# Mutating a nanobody against a Fibrisoma montanum RHS repeat protein

The starting design is a 113-residue nanobody that sits with all three binding loops (CDRs) against an RHS repeat-associated core domain-containing protein from Fibrisoma montanum. All structures and binding effects here are computed, not measured in a laboratory.

Target, possibly one domain of the protein: MEYDAKNRPVKESVTTAGNTSVDTYKYDGNDNIVEWSQINGAVVETMNYDNKANYAKIANLPMPIAEAYYMGANNAVGGTYFDRTHTPQNAVIKFELTYDTEGKMEKAARYVDNKLINTVTYNYERY

Starting design: QVQLVESGGGLVQPGRSLRLSCAASGYDVSYGSSAWYRQAPGKQRELVASIAIYGSTNYADSVKGRFTISRDNGKNTVYLQMNSLKPEDTAVYYCNVRNGRYWGQGTQVTVSS

Modelled complex:
């Protein structure tokens, strides 16, 4: 793991089953990851954020990805995905975030090229 | 800590079918590309099938029309349906997720009469 001057991960190497992958990350001024790159730029994801506090981080909600993507100050609301190993190479990502009347995150829906890919629904009887 | 557990391999006769499963934990498979690779003894590991985050699929020419990769995001599992199996499909099959970042330990598929 390599870090920048602000102690944020900028390069990560992972070895599983004898195979090594290398990821690189870029940040905005709020410690949000705005770019992830892998395989020497063959796969690139960009992310953009709202101006609200990162609810999943603050509420300690279960996140299936335990990586630095969601450790920034704000909530991801969209981005682009580029992967030159597939056709089509580009996709548009959108997150639709829904909050209940108390301001708690109720639902996060992820779309890729306007197709609903997954939805996370939070039930606060357990939170 | 991401774990991938492959299952569904075995010994089958030519012309039969198998379904491989790769159950992931610690990583949501909908957030990256997933793939199946295979390696026969004395050969290099080769891509068999891949599925992008947006659902589009690619296949090696040797398996097109016979194999189908799919992903069940609700079960966090990637599948390979292998139909019309041939002796040349004999290999260890490896699951791979998050655009090549995570690999399983492999499951043996043997096709012989």
């Amino acid at each position: 793991m390599e870090y920048d001057a602000k102690n944020r991960p900028v390069k990560e190497s992972v070895t599983t089953a004898g195979n090594t992958s290398v990821d690189t990350y870029k940040y905005d001024g709020n410690d949000n990851i705005v770019e992830w790159s892998q395989i020497n730029g063959a796969v690139v994801e960009t992310m953009n954020y709202d101006n609200k506090a990162n609810y999943a981080k603050i509420a300690n909600l279960p996140m299936p990805i335990a990586e630095a993507y969601y450790m920034g100050a704000n909530n991801a609301v969209g981005g682009t995905y580029f992967d030159r190993t597939h056709t089509p190479q580009n996709a548009v990502i959108k997150f639709e975030l829904t909050y209940d009347t108390e301001g708690k995150m109720e639902k996060a829906a992820r779309y890729v090229d306007n197709k609903l890919i997954n939805t996370v629904t939070y039930n606060y009887e357990r939170y | 800590q991401v774990q991938l557990v492959e299952s569904g391999g075995g010994l089958v006769q030519p012309g039969r079918s198998l379904r491989l499963s790769c159950a992931a934990s610690g990583y949501d498979v909908s957030y990256g590309s997933s793939a199946w690779y295979r390696q026969a003894p004395g050969k290099q590991r080769e891509l068999v099938a891949s599925i992008a985050i947006y659902g589009s699929t690619n296949y090696a020419d040797s398996v097109k029309g016979r194999f189908t990769i799919s992903r069940d995001n609700g079960k966090n599992t990637v599948y390979l349906q292998m139909n019309s199996l041939k002796p040349e499909d004999t290999a260890v099959y490896y699951c791979n997720v998050r655009n090549g970042r995570y690999w399983g330990q492999g499951t043996q598929v043997t096709v012989s009469s």

Numbering runs sequentially along each chain, not by an antibody scheme, and all mutations are in the binder. In CDR1, Ser30 hydrogen-bonds to target Arg110 and Asn118, and Ser33 to target Asp83. CDR2 meets the target loop from Thr85 to Pro88. In CDR3, Arg98 and Arg101 form salt bridges with acidic target residues, including Asp23. Each mutant is made from, and compared with, the best design so far, called the incumbent.

## Glycine 32 to isoleucine

What affinity change is expected for glycine 32 to isoleucine?

Prediction: A decrease. Binder Gly32 has no steady target contact, yet with isoleucine the nanobody cannot be placed reliably. A branched side chain may crowd CDR1 or disfavor a backbone shape that glycine allows.

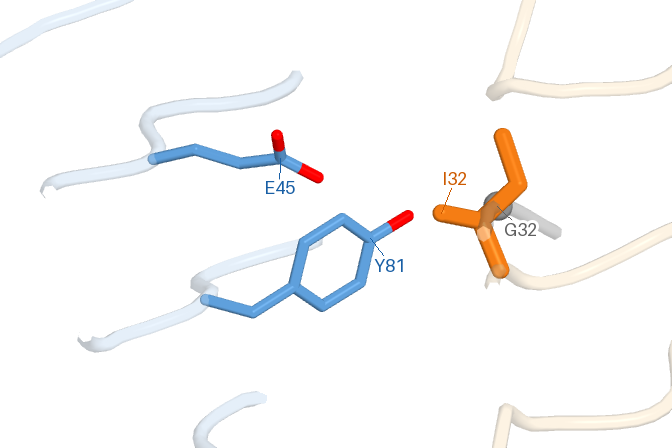
Glycine 32 to isoleucine, with the old residue gray, the new side chain orange, and target Glu45 and Tyr81 blue. The close-ups each come from a single predicted structure, whose polar contacts are dashed; the text follows the consensus of the predictions, so the two can differ.

## Tyrosine 54 to phenylalanine, arginine 101 to glutamine

With this pair of mutations, does the modelled binder hold the target more firmly?

Prediction: No, far less firmly. Binder Tyr54 hydrogen-bonds to the backbone of target Pro88, and binder Arg101 forms salt bridges with target Glu12 and Asp23. The mutant lacks both hydroxyl and charge and finds no dependable placement; either loss could be responsible.

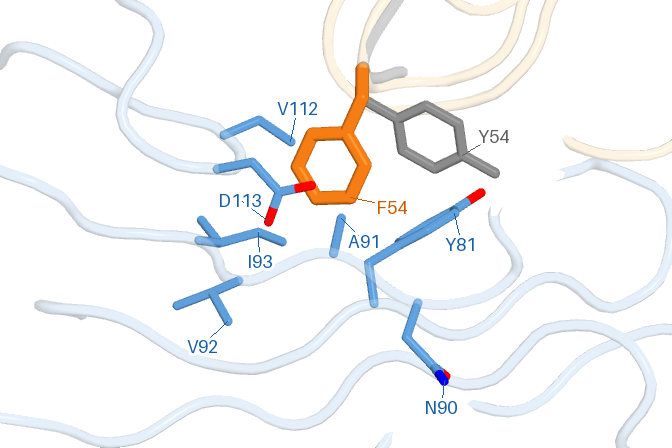
Tyrosine 54 to phenylalanine, overlaid on the earlier design's pose, with target Tyr81, Ala91 and Val112.

## Serine 33 to arginine

In the model, does serine 33 to arginine tighten or loosen the complex?

Prediction: It tightens the complex. Serine's hydrogen bond to target Asp83 becomes a salt bridge, and arginine also hydrogen-bonds to target Thr85. A long, positive side chain appears to suit this acidic spot. Elsewhere, binder Ser56 gains hydrogen bonds to target His86, while binder Arg101 loses target Glu12. This mutant becomes the incumbent.

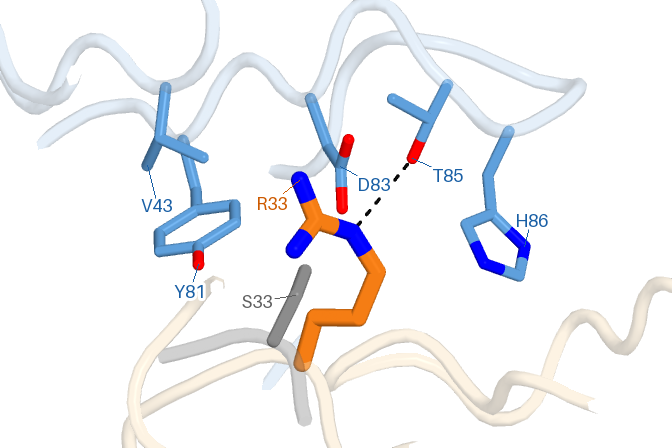
Serine 33 to arginine, with target Asp83, Thr85 and His86.

## Tyrosine 54 to glutamate, asparagine 58 to lysine

How is affinity expected to change with these CDR2 mutations?

Prediction: It increases. Glu54 gives up tyrosine's packing and its hydrogen bond to target Pro88, only grazing the surface. Lys58, like asparagine, bonds to the backbone of target Thr85 and rests against His86. The contacts do not explain the gain, and neither mutation can be credited alone. Both carry forward.

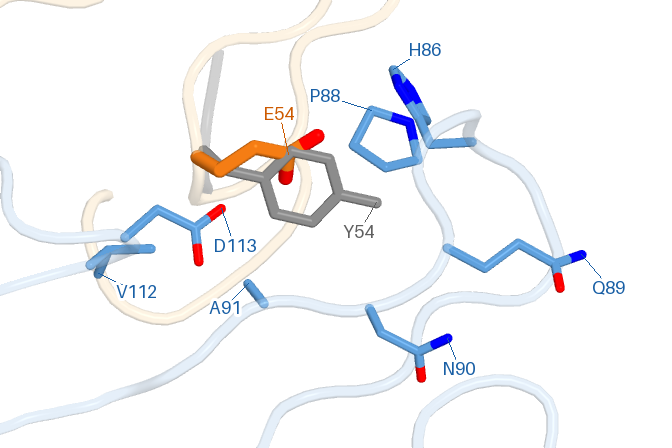
Tyrosine 54 to glutamate, with target Pro88, Ala91, Val112 and Asp113.

## Tyrosine 27 to phenylalanine, lysine 58 to arginine

Do these conservative swaps give a firmer predicted hold?

Prediction: No, a weaker one. Phe27 gains contact with target Ile65, where tyrosine has no steady partner. Arg58 stays against target His86 but loses the hydrogen bond to the Thr85 backbone, which may outweigh the new nonpolar contact.

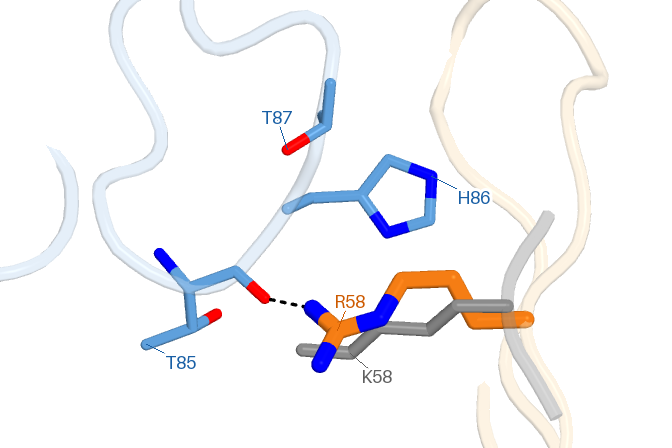
Lysine 58 to arginine, with target Thr85, His86 and Thr87.

## Aspartate 28 to serine, serine 56 to tyrosine

Is the computed complex tighter or looser in this double mutant?

Prediction: Much looser. Binder Asp28 hydrogen-bonds to target Asn118, and binder Ser56 to target His86. Both bonds disappear, and the replacements only brush the target. Serine may be too short at 28, or tyrosine too bulky at 56.

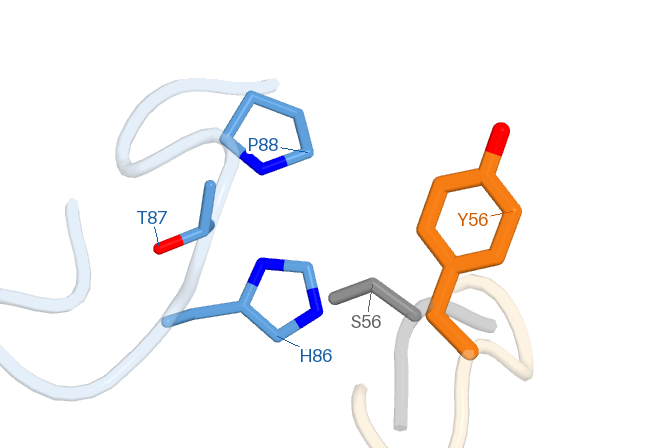
Serine 56 to tyrosine, with target His86, Thr87 and Pro88.

## Arginine 33 to asparagine

What is the expected effect of arginine 33 to asparagine on affinity?

Prediction: A large decrease. Asparagine hydrogen-bonds to target Asp83 and touches Tyr81, but the salt bridge and the contacts with target Thr85 are gone. Serine also trails arginine here, suggesting that a short, neutral side chain cannot replace its charge and reach.

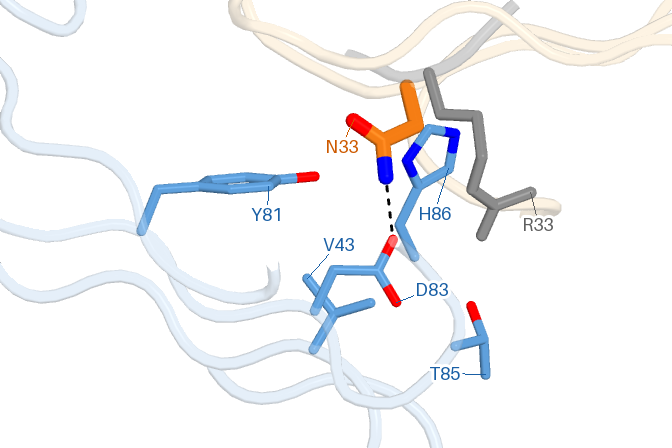
Arginine 33 to asparagine, with target Tyr81, Asp83 and Thr85.

## Isoleucine 53 to leucine, lysine 58 to asparagine

Does the modelled binder grip more firmly with both mutations?

Prediction: No, far less firmly. Leucine keeps isoleucine's partners, target Tyr81 and Val112, whereas Asn58 loses the bond to the backbone of target Thr85. Asparagine makes that bond in earlier incumbents, so its loss may depend on the surrounding residues, including the differently branched leucine.

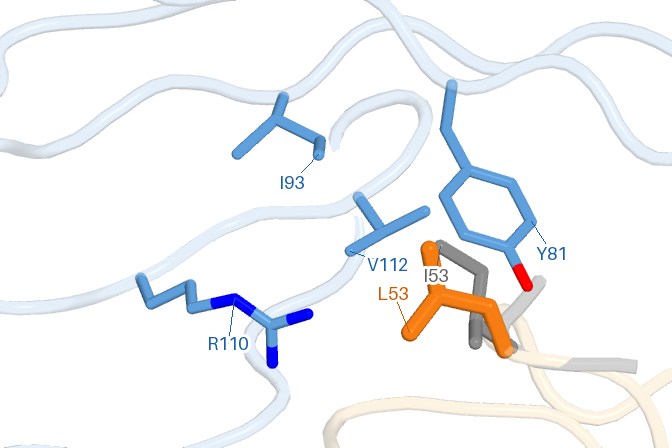
Isoleucine 53 to leucine, with target Tyr81, Ile93 and Val112.

## Tyrosine 31 to phenylalanine, arginine 101 to alanine

In the model, does this combination tighten or loosen the complex?

Prediction: It loosens it greatly. Phe31 lies against target Tyr69 and Arg110, as tyrosine does. Ala101 loses arginine's salt bridge to target Asp23 and its packing against Val14. That seems the likelier cause, though the missing hydroxyl at 31 may contribute.

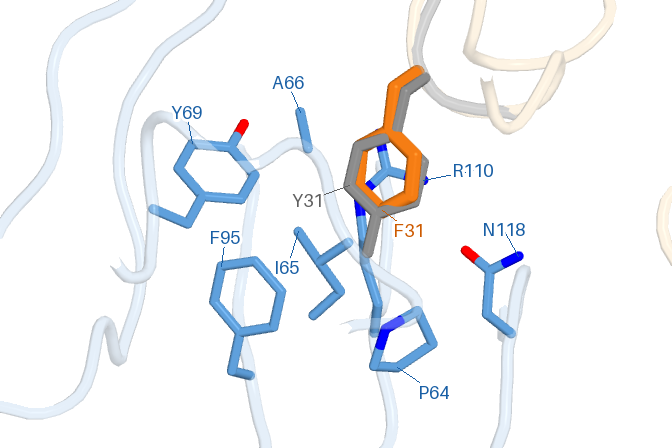
Tyrosine 31 to phenylalanine, with target Ile65, Tyr69 and Arg110.

## Serine 56 to histidine, arginine 101 to histidine

What affinity change is expected from the two histidines?

Prediction: A decrease. Binder His56 loses serine's hydrogen bond to target His86. Binder His101 still reaches target Asp23, but through a hydrogen bond in place of a salt bridge. Histidine is mostly uncharged at neutral pH, so it probably substitutes poorly for arginine.

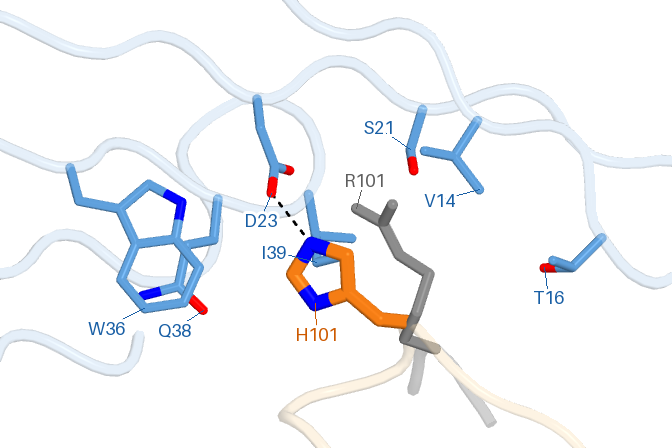
Arginine 101 to histidine, with target Val14, Asp23, Gln38 and Ile39.

## Arginine 98 to lysine

Is the binder predicted to hold on more firmly after arginine 98 to lysine?

Prediction: No, about as firmly as before. Both side chains lie against target Trp36, so arginine's guanidinium group appears to offer nothing here that lysine cannot match. The incumbent keeps arginine.

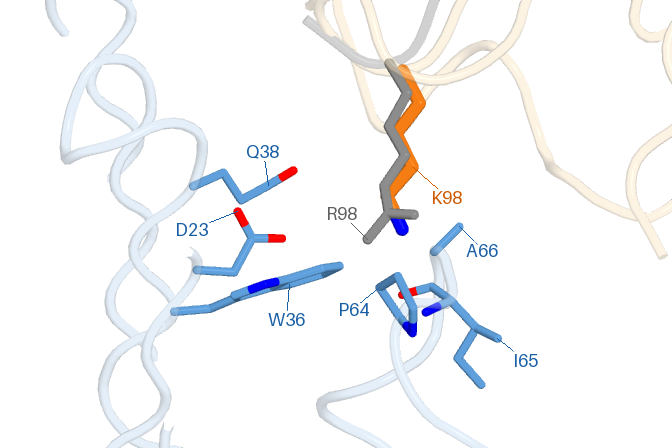
Arginine 98 to lysine, with target Asp23, Trp36 and Ile65.

## Serine 50 to valine

Does serine 50 to valine tighten or loosen the modelled complex?

Prediction: It loosens the complex. Serine hydrogen-bonds to target His86, while valine has no hydroxyl and makes no lasting contact. Binder Glu54 picks up a bond to that histidine, apparently without making up the loss.

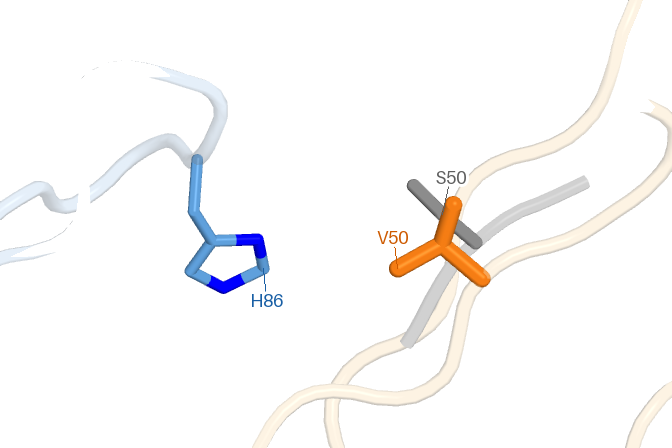
Serine 50 to valine, with target His86.

## Isoleucine 53 to methionine, arginine 98 to isoleucine

What happens to the expected affinity in this mutant?

Prediction: It falls sharply. In the incumbent, Ile53 rests against target Tyr81 and Val112, and Arg98 against target Trp36. The mutant's position on the target is uncertain, so contacts cannot show whether the flexible methionine or the shorter, branched residue at 98 is responsible.

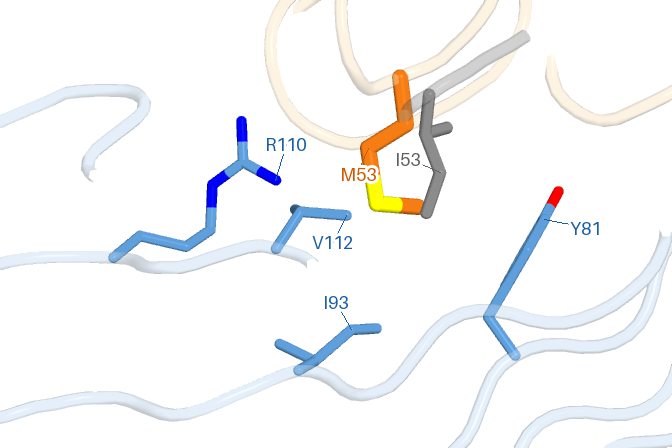
Isoleucine 53 to methionine, with target Tyr81, Ile93 and Val112.

## Aspartate 28 to tyrosine, tyrosine 31 to isoleucine

With these CDR1 mutations, is the computed hold any firmer?

Prediction: No, it is weaker. Tyr28 trades the hydrogen bond to target Asn118 for packing against Pro64 and Val120. Binder Ile31 keeps target Arg110 but exchanges Tyr69 for Ile65. The new nonpolar contacts seem not to repay the lost bond or the lost ring at 31.

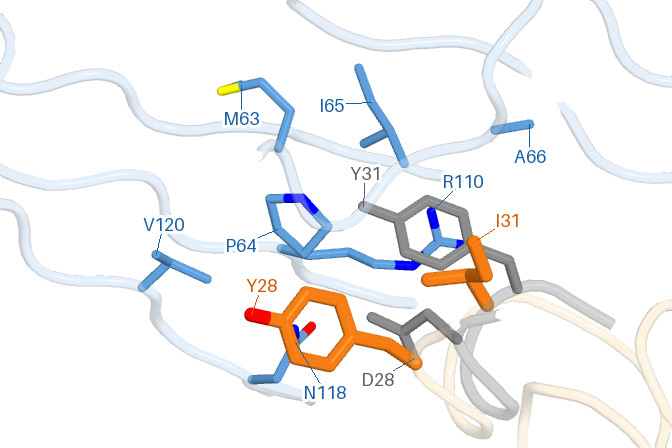
Tyrosine 31 to isoleucine and aspartate 28 to tyrosine, with target Pro64, Ile65, Arg110 and Asn118.

## Glycine 26 to aspartate, glycine 32 to valine

Does replacing both glycines tighten or loosen the computed complex?

Prediction: It loosens it greatly. Binder Gly26 only skims target Ile65, and binder Gly32 target Tyr81, yet the mutant has no reliable binding orientation. This fits the earlier hint that position 32 resists branched side chains, although Asp26 may share the blame.

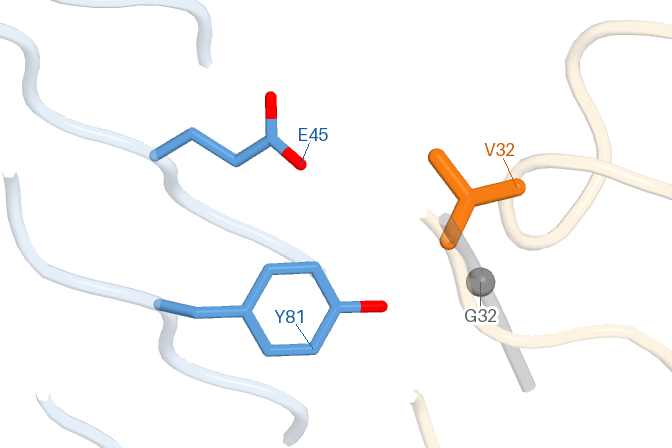
Glycine 32 to valine, with target Glu45 and Tyr81.

## Serine 30 to threonine, arginine 98 to tyrosine

What is the expected affinity change for this double mutant?

Prediction: An increase. Thr30 keeps serine's hydrogen bonds to target Arg110 and Asn118 and adds contact with Ile117, plausibly through its extra methyl group. Binder Tyr98 stays against target Trp36 and also reaches Ile65, a nonpolar surface likely to suit a ring. Either or both may drive the gain, and both join the incumbent.

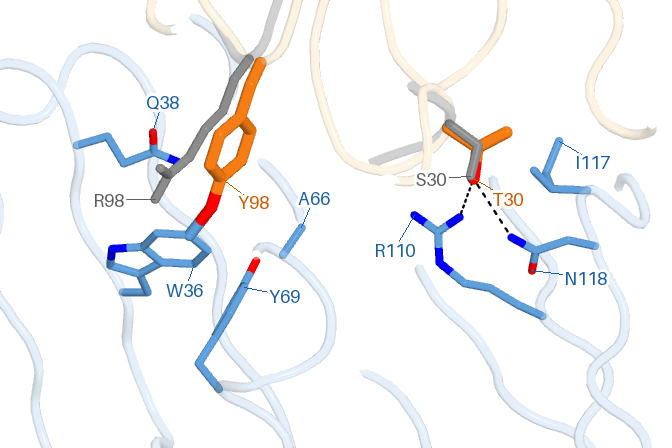
Arginine 98 to tyrosine and serine 30 to threonine, with target Trp36, Arg110, Ile117 and Asn118.

## Aspartate 28 to asparagine, tyrosine 98 to asparagine

Does the modelled binder hold more firmly with asparagine at both positions?

Prediction: No, less firmly. Asn28 stays near target Asn118 but loses the hydrogen bond, perhaps because an amide is a weaker acceptor than a carboxylate. Binder Asn98 gives up the ring's contacts with target Trp36 and Ile65, merely grazing Gln38.

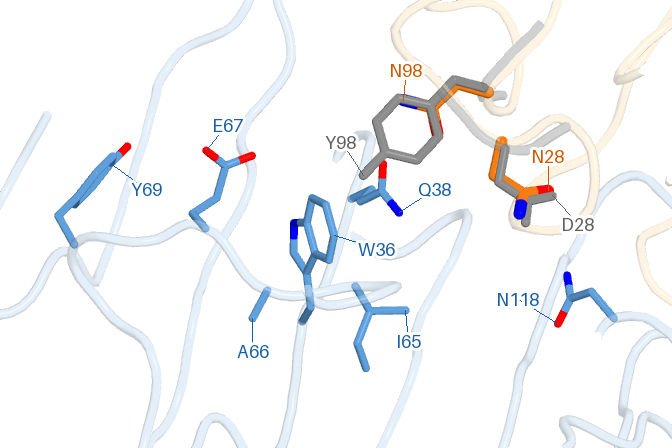
Tyrosine 98 and aspartate 28 to asparagine, with target Trp36, Gln38, Ile65 and Asn118.

## Tyrosine 98 to serine, asparagine 99 to tyrosine

In the model, does moving the tyrosine one place along CDR3 tighten or loosen the complex?

Prediction: It becomes far looser. Tyr99 keeps asparagine's hydrogen bond to target Tyr81 and its contact with Val43, and spreads onto Gln38 and Ile39. Binder Ser98, however, has no steady partner. The extra packing at 99 apparently cannot replace the ring against target Trp36 and Ile65.

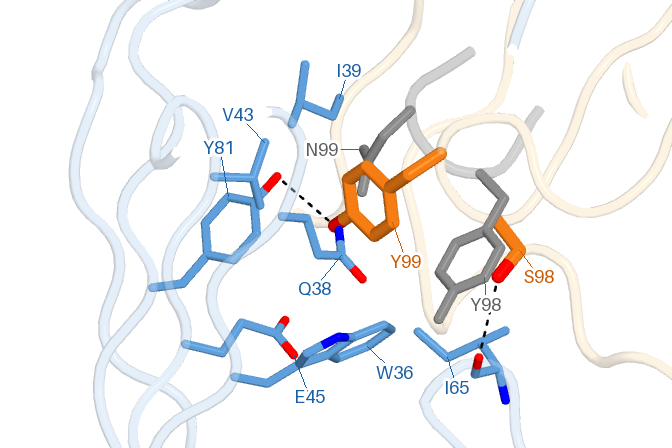
Asparagine 99 to tyrosine and tyrosine 98 to serine, with target Trp36, Gln38, Val43 and Tyr81.

## Serine 50 to aspartate

What affinity change is expected for serine 50 to aspartate?

Prediction: A decrease. Aspartate keeps the hydrogen bond to target His86 and adds packing there, but binder Ser56 loses its backbone bond to the same histidine. With valine also falling short, the site may need a side chain that is both small and polar.

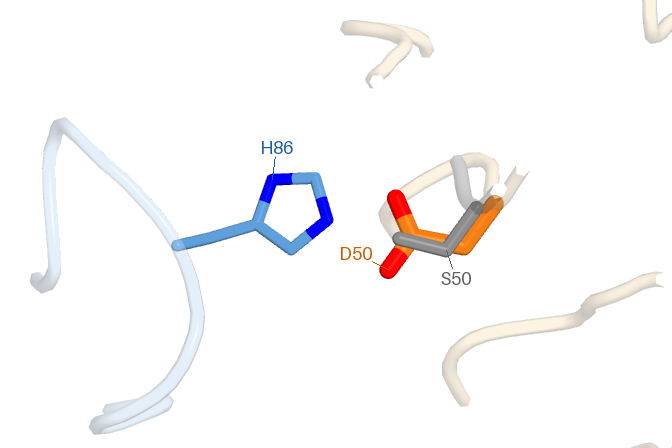
Serine 50 to aspartate, with target His86.

## The best design and what the predictions favor

The best design combines serine 30 to threonine, serine 33 to arginine, tyrosine 54 to glutamate, asparagine 58 to lysine and arginine 98 to tyrosine. It is predicted to bind far better than the starting design, with a confidently modelled interface.

Final design: QVQLVESGGGLVQPGRSLRLSCAASGYDVTYGRSAWYRQAPGKQRELVASIAIEGSTKYADSVKGRFTISRDNGKNTVYLQMNSLKPEDTAVYYCNVYNGRYWGQGTQVTVSS

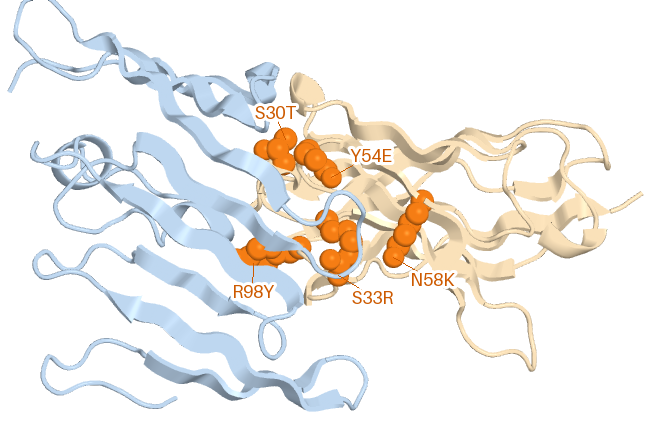
The final complex, with the target pale blue, the binder pale orange and the mutated side chains as orange spheres.

The predictions most clearly favor arginine at binder position 33, reaching target Asp83 and Thr85, and a small, polar serine at 50, bonding to target His86. Single mutations support both, as they do glycine over isoleucine at 32.

The other preferences rest on paired mutations and are less certain. In CDR1, they are Asp28 to bond with target Asn118, and Thr30 and Tyr31 against target Arg110. In CDR2, they are nonpolar Ile53 against target Tyr81 and Val112, with Ser56 and Lys58 hydrogen-bonding to the target's His86 loop; binder Glu54 has no steady contact. In CDR3, they are aromatic Tyr98 against target Trp36 and Ile65, polar Asn99 at target Tyr81, and positive Arg101 at target Asp23.

The predictions disfavor branched side chains at binder position 32, rings at 56, short polar residues at 98 and loss of charge at 33 or 101. Added packing tends to fare poorly when it comes at the cost of an existing hydrogen bond.